# Exploring a nanobody's interface with a YopT-type protein

The target is a peptidase C58 YopT-type domain-containing protein from Actinomycetota.

Target sequence: MASFDPARDGFGFRNPVGEVPRRTGPKMLFRPLDSFLYGNGLCFGMAAAALHSFEAGLARTPVHDLPPTPELLEFLRGYHARQLRPRVVLAAVLDWIASGGGKAGGLLARIRLPGDGDPHILNFGPAANRRFFRCLHRAHAVVPHRVDRAGGEVRLYVYDPNHPGDRGRFVSFRDGGFSYAGFRSGEGWGITPLPLSAVTG

Starting nanobody: EVQLVESGGGLVQPGGSLRLSCVGSGRLSSFDSLGWYRQAPGQEPEFLARISLSGDLDYADSVKGRFTISRDLAKSTVYLQMDYLKPEDTAVYYCNALRYSDFYDAWGQGTQVTVSS

The predicted pose of the binder on its target:
Amino acid sequence: MASFDPARDGFGFRNPVGEVPRRTGPKMLFRPLDSFLYGNGLCFGMAAAALHSFEAGLARTPVHDLPPTPELLEFLRGYHARQLRPRVVLAAVLDWIASGGGKAGGLLARIRLPGDGDPHILNFGPAANRRFFRCLHRAHAVVPHRVDRAGGEVRLYVYDPNHPGDRGRFVSFRDGGFSYAGFRSGEGWGITPLPLSAVTG
Amino acid sequence: EVQLVESGGGLVQPGGSLRLSCVGSGRLSSFDSLGWYRQAPGQEPEFLARISLSGDLDYADSVKGRFTISRDLAKSTVYLQMDYLKPEDTAVYYCNALRYSDFYDAWGQGTQVTVSS
């Protein structure tokens, strides 16, 4: 089985930031939730769907080649909304608590990669510390797929929906902390693995 | 399970045209994407064209302007009109249907297209 490759198994289009569903009639009452959920794009939905497609083994139709049609975007919005499912929220909260509030400690030992059975999506968000409320405005999701260990640094390579096709994106772990795309331990940010089964179940 | 059967392949001279058909055993409207791929011996499969359920079209650069995908959902059929054929278009042509909800990916058995003088 081929390993997960962001340029094949990740979507070929950039995370569509700011594309909030339009609602009319009685459903207009959901506009504030939609803005919260979709205003920063579909990164969780894209990460989860890409990982799910890879685990299903449908290699003949790589998700990278799929254009962002209305059907695909609607599907991705559905997957993105799954982060609000009780089972997903519970899994995230339990891991967040067990990790000391979303801290990176022990993450590399417990993370499962594509092909290893029930792989994880990685979520960046607030950690439990004095900066928690400064970090509530931002979250992001990626698919980890490869680990390189060299010297005092461990690089966890990821598919990032904000960087389609880029095989070079990685979370850096060094000196007991992590860094990725402006998310850093010690600046109020945490990192939480979510099992794919919680999203697809 | 949905079975897809391609037809319309054959031998054609350079510059000629062929129309491929792909008939599904079930309703193709249950799929989000219908498309065509080809594979020449010793090469990786190549995407050619797709049409979404809403009618959005997508073509590979290598065939844009020469190939046209269309469908007749009432007949559970997808078509590929191929014009201005070149020897490089020689391959086995496959139709494909993809459903996103479970990533079910149905493929046909293929039809041979040979472009030769």

Every structure and binding effect here is computed rather than measured.

## CDR2 and the target's Glu71

Q: Binder Ser52 touches target Thr69 and hydrogen-bonds to Glu71, while binder Asn96 grazes target Thr61. Should I expect S52G+N96I to leave binding intact, or change it?

A: Change it, much for the worse: no reliable complex is predicted. Glycine lacks serine's hydroxyl, which may matter, though either edit could be responsible.

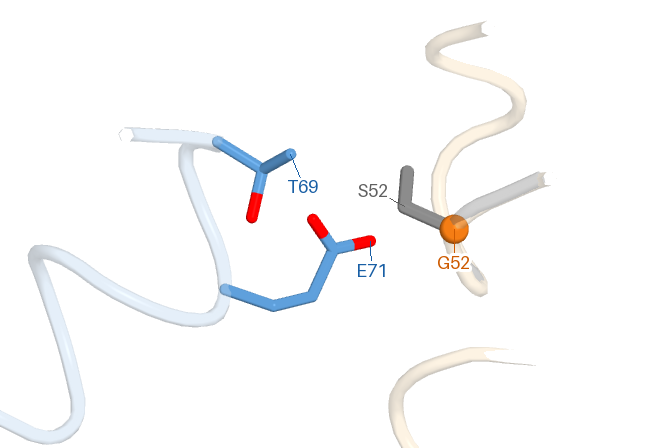
S52G overlaid on the earlier pose near target Thr69 and Glu71, with the old side chain gray, the new orange and target residues blue. Here and below, any dashes link polar atoms that lie close in one sampled model; the text follows the consensus of the predictions, so the two can differ.

Q: Binder Ser54 hydrogen-bonds to target Glu71 through backbone and side chain; binder Tyr104 makes no lasting contact. Does S54E+Y104F outperform the working design, still the starting sequence?

A: No, it is predicted to underperform badly, with no clear binding position. The new glutamate probably repels Glu71.

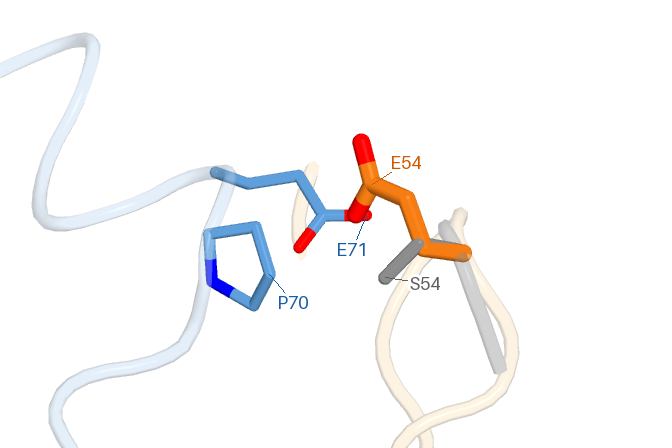
S54E overlaid on the earlier pose near target Pro70 and Glu71.

## CDR3 and its neighboring loops

Q: Binder Asp58 touches target Pro67. Binder Tyr100 lies against target Glu71, Leu72 and Phe75, and binder Asp105 touches target Leu58 and hydrogen-bonds to Thr61. What does D58E+Y100W+D105E do to binding?

A: It sharply weakens predicted binding, leaving the contacts uncertain. All three side chains grow, perhaps crowding the interface.

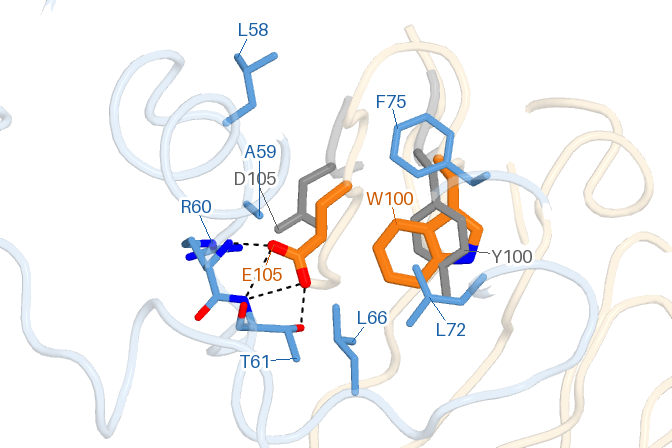
Y100W+D105E near target Leu58, Thr61, Leu72 and Phe75.

Q: S52H+N96D+Y100H replaces the serine bonded to target Glu71, the asparagine near Thr61 and the tyrosine against Leu72 and Phe75. Should binding hold or change?

A: Change, greatly for the worse, with no convincing modelled complex. Histidine may be too bulky at 52 and too polar at 100.

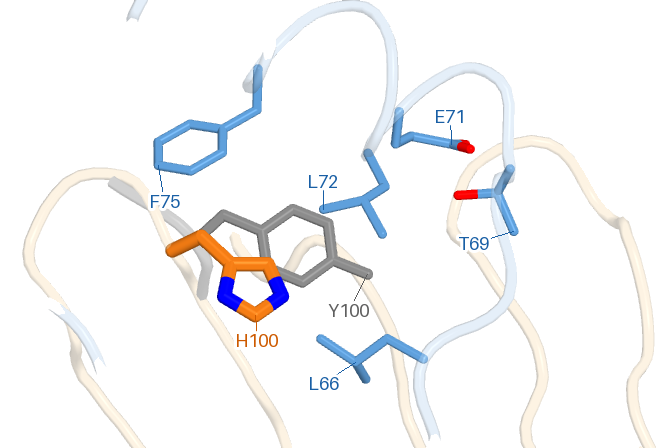
Y100H overlaid on the earlier pose near target Glu71, Leu72 and Phe75.

Q: Binder Ser33 has no steady partner, while Tyr100 meets target Glu71, Leu72 and Phe75, and binder Asp105 bonds to target Thr61. Does S33Y+Y100L+D105G outperform the working design?

A: No, it is predicted to underperform. Tyr33 gains target Leu66 and a hydrogen bond to Thr69, and Leu100 keeps target Leu72 and Phe75. However, Gly105 loses the Thr61 bond, and binder Ser52 and Leu53 release target Thr69 and Glu71, respectively. These losses apparently outweigh the gains.

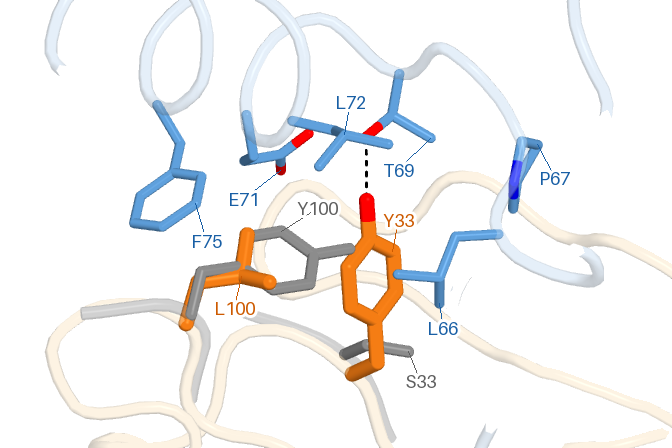
S33Y+Y100L near target Leu66, Thr69, Leu72 and Phe75.

Q: Binder Ser52 and the Leu53 backbone hydrogen-bond to target Glu71, while binder Asp56 puts a like charge nearby. What does S52M+L53F+D56G do?

A: It greatly weakens predicted binding, and no dependable pose emerges. Any relief from charge repulsion seems too small to offset the added bulk and lost hydroxyl.

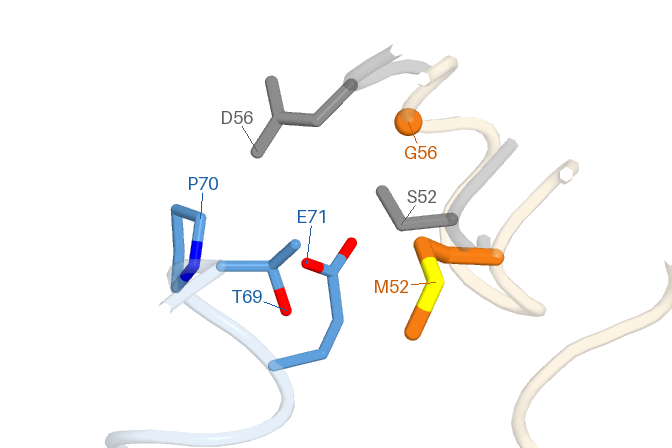
S52M+D56G near target Thr69, Pro70 and Glu71.

Q: Binder Ser54 and Asp105 bond to target Glu71 and Thr61, respectively, and binder Tyr100 covers target Leu72 and Phase75. Should S54L+Y100N+D105E leave binding intact?

A: No, expect a large change for the worse, with no trustworthy pose. Leucine cannot replace serine's side-chain bond, and asparagine probably suits the hydrophobic patch poorly.

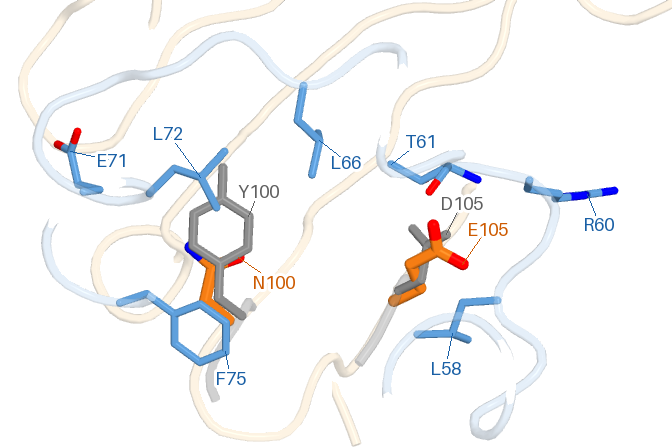
Y100N+D105E overlaid on the earlier pose near target Thr61, Leu72 and Phe75.

Q: Binder Leu57 has no regular contact, whereas Asp105 meets target Leu58 and Thr61. Does L57I+D105G beat the working design?

A: No, its prediction is far poorer and its placement uncertain. Losing the Thr61 bond may contribute, but an earlier design docks with Gly105, so that alone cannot explain the collapse.

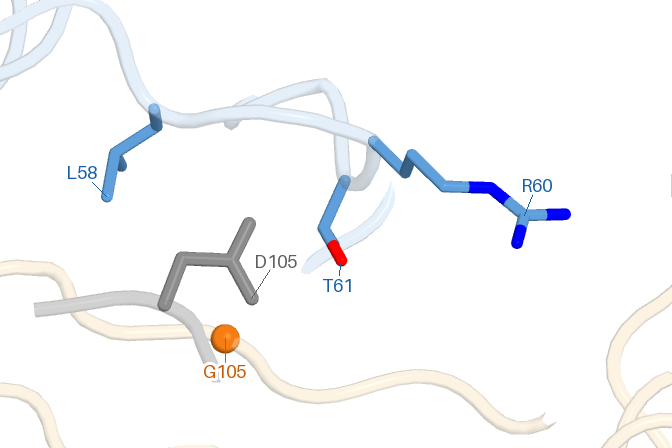
D105G near target Leu58, Arg60 and Thr61.

Q: Binder Leu53 and Asp56 sit by target Glu71, and binder Tyr100 also reaches target Leu72 and Phe75. What does L53P+D56G+Y100W do?

A: It severely weakens modelled binding, leaving no credible pose. Proline lacks the backbone NH that could bond to Glu71, and tryptophan may again be too large.

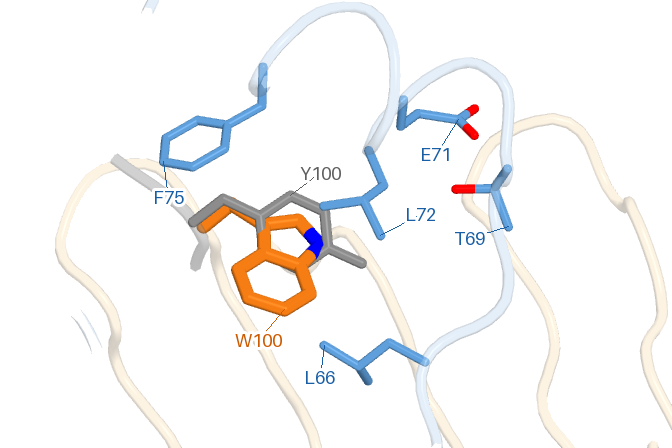
Y100W near target Glu71, Leu72 and Phe75.

## The target's helices and the loop between them

Q: Binder Leu53 meets target Glu71, and binder Asp58 meets target Pro67. In CDR3, Phe103 nestles against target Ala49, His52, Ser53, Leu58 and Phe75. Should L53R+D58Y+F103W preserve binding or change it?

A: Change it, for the better in the prediction, making this the working design. Trp103 additionally reaches target Phe11, Val63 and Leu66, while Tyr58 spans target Pro67 and Thr69. Fuller hydrophobic packing plausibly outweighs two lost hydrogen bonds, from binder position 53 to target Glu71 and from binder Arg50 to target Asp65.

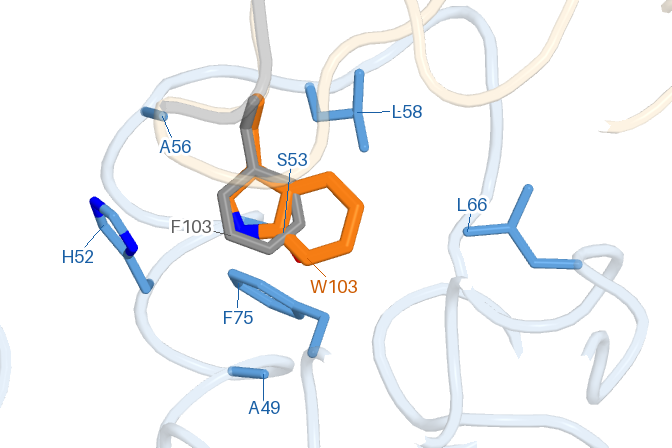
F103W near target Ala49, His52, Leu66 and Phe75.

Q: Binder Ser54 and Asn96 hydrogen-bond to target Glu71 and Thr61, respectively; binder Tyr100 still covers target Leu72 and Phe75. Does S54Q+N96S+Y100R outperform the new working design?

A: No, it falls far short, with no reliable predicted complex. The edits may disturb both bonds while forcing a charge onto a hydrophobic patch.

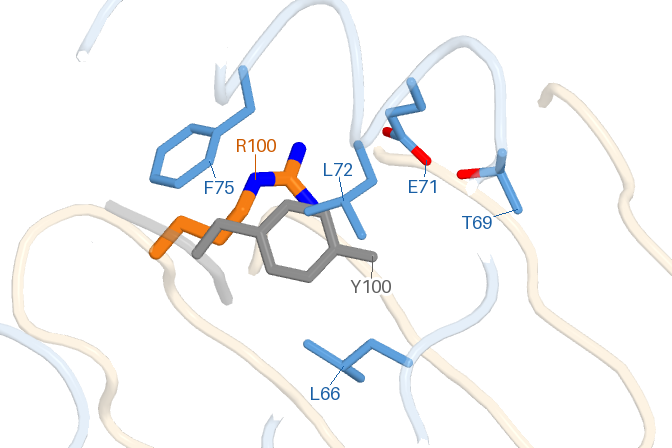
Y100R near target Glu71, Leu72 and Phe75.

Q: Binder Ser54 bonds to target Glu71, and binder Tyr58 rests on target Pro67 and Thr69. What does S54V+Y58E do?

A: It weakens predicted binding. Val54 keeps the backbone bond but lacks the hydroxyl, Glu58 touches only Pro67, and binder Arg53 leaves Glu71. Losing the hydroxyl, the ring or both probably explains the decline.

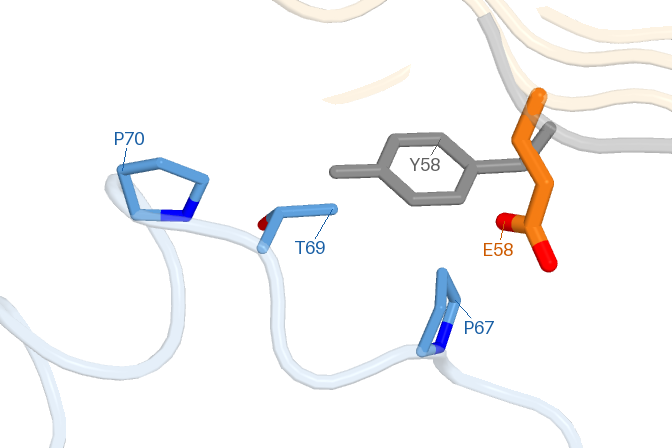
Y58E near target Pro67, Thr69 and Pro70.

Q: Binder Ser54 and Asp105 bond to target Glu71 and Thr61, while binder Asp102 skims target His52 and Ala56. Should S54Y+D102L+D105Y leave binding as it is?

A: No, expect it to be much worse, with no well-defined complex. Bulky tyrosines probably fit poorly where short polar side chains make hydrogen bonds.

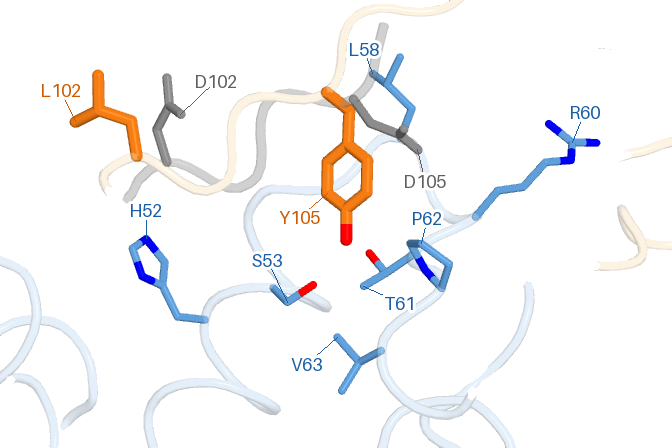
D102L+D105Y near target His52, Leu58 and Thr61.

Q: Binder Tyr100 contacts target Glu71, Leu72 and Phe75, and binder Ser101 brushes target His52, Phe75 and Tyr79. Does Y100L+S101K outperform the working design?

A: Yes, it is predicted to, and it becomes the working design. Leu100 keeps Leu72 and Phe75, while Lys101 only grazes Phe75. Elsewhere, binder Arg53 gains a backbone bond to Glu71 and binder Asp56 escapes that like charge, though Trp103 loses some packing. Leucine seems sufficient for this patch, suggesting that its earlier setback comes from the accompanying edits or the different background.

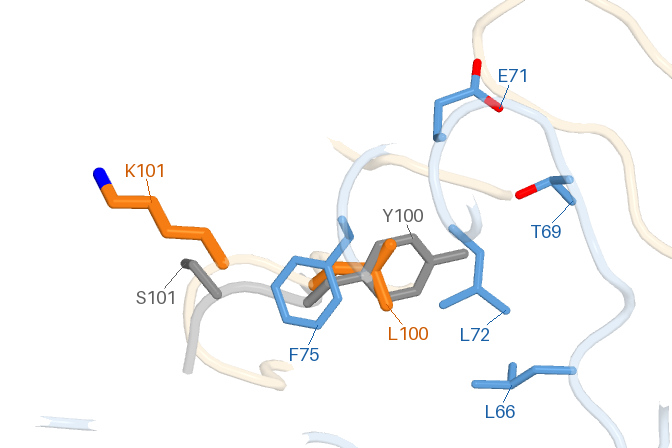
Y100L+S101K near target Glu71, Leu72 and Phe75.

## CDR1 and the far end of CDR3

Q: Binder Ser33 and Asp102 lack steady partners; Asp105 touches target Leu58 and bonds to Thr61's backbone and side chain. What does S33F+D102N+D105S do?

A: It strengthens predicted binding, and all three edits carry forward. Phe33 covers target Leu66, Pro67 and Thr69, Ser105 preserves the Thr61 bonds, and Asn102 stays unengaged. Binder Arg50 also regains its bond to target Asp65. The new aromatic packing is a likely contributor, though it is never tested alone.

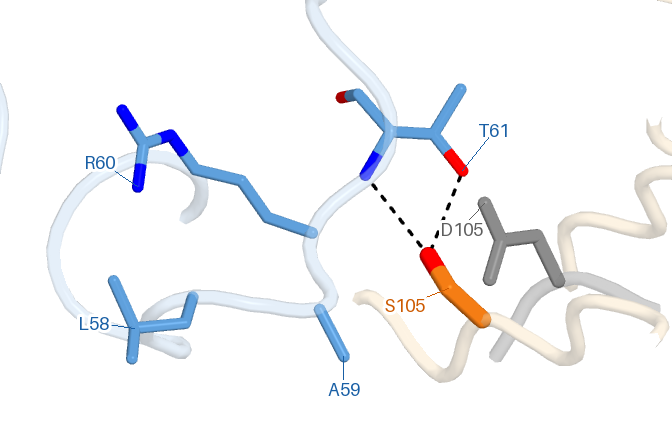
D105S near target Leu58, Ala59, Arg60 and Thr61.

Q: Binder Leu100 meets target Leu72 and Phe75, which binder Lys101 grazes. Binder Trp103 fills a target pocket including Phe11, Val63 and Phe75, and hydrogen-bonds to target Tyr79. Should L100N+K101R+W103S preserve binding or change it?

A: Change it, drastically for the worse, with no believable pose predicted. Small polar residues at 100 and 103 probably strip away the interface's hydrophobic center.

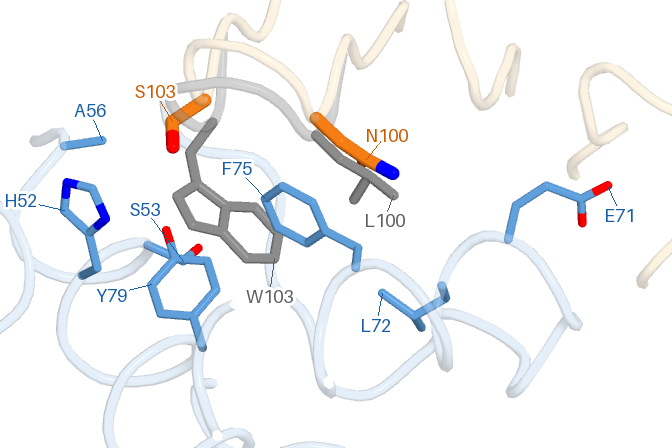
L100N+W103S overlaid on the earlier pose near target His52, Leu72, Phe75 and Tyr79.

## The whole interface

The best design carries S33F+L53R+D58Y+Y100L+S101K+D102N+F103W+D105S and is predicted to bind far better than the start, with a confidently modelled interface.

Final sequence: EVQLVESGGGLVQPGGSLRLSCVGSGRLSSFDFLGWYRQAPGQEPEFLARISRSGDLYYADSVKGRFTISRDLAKSTVYLQMDYLKPEDTAVYYCNALRLKNWYSAWGQGTQVTVSS

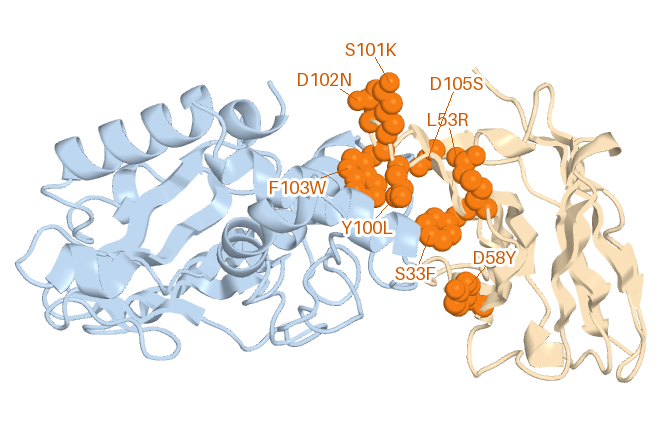
The final complex, with the target pale blue, the binder pale orange and changed side chains as orange spheres.

Because the edits come in groups, lessons about single positions are inferences. The predictions favor hydrophobic coverage: tryptophan at binder position 103 among the target's helices, leucine or tyrosine at 100 against target Leu72 and Phe75, and aromatic rings at binder positions 33 and 58 over target Pro67 and Thr69. Around these, they favor a short hydrogen-bonding side chain at 105, serine or aspartate, joining binder Asn96 at target Thr61.

They also favor keeping binder Ser52 and Ser54: every design replacing either fares worse, although target Glu71 is not among the final design's main contacts. The choices to avoid appear to be tryptophan or strongly polar residues at binder position 100, a small polar residue at 103, and glycine or larger side chains at 105.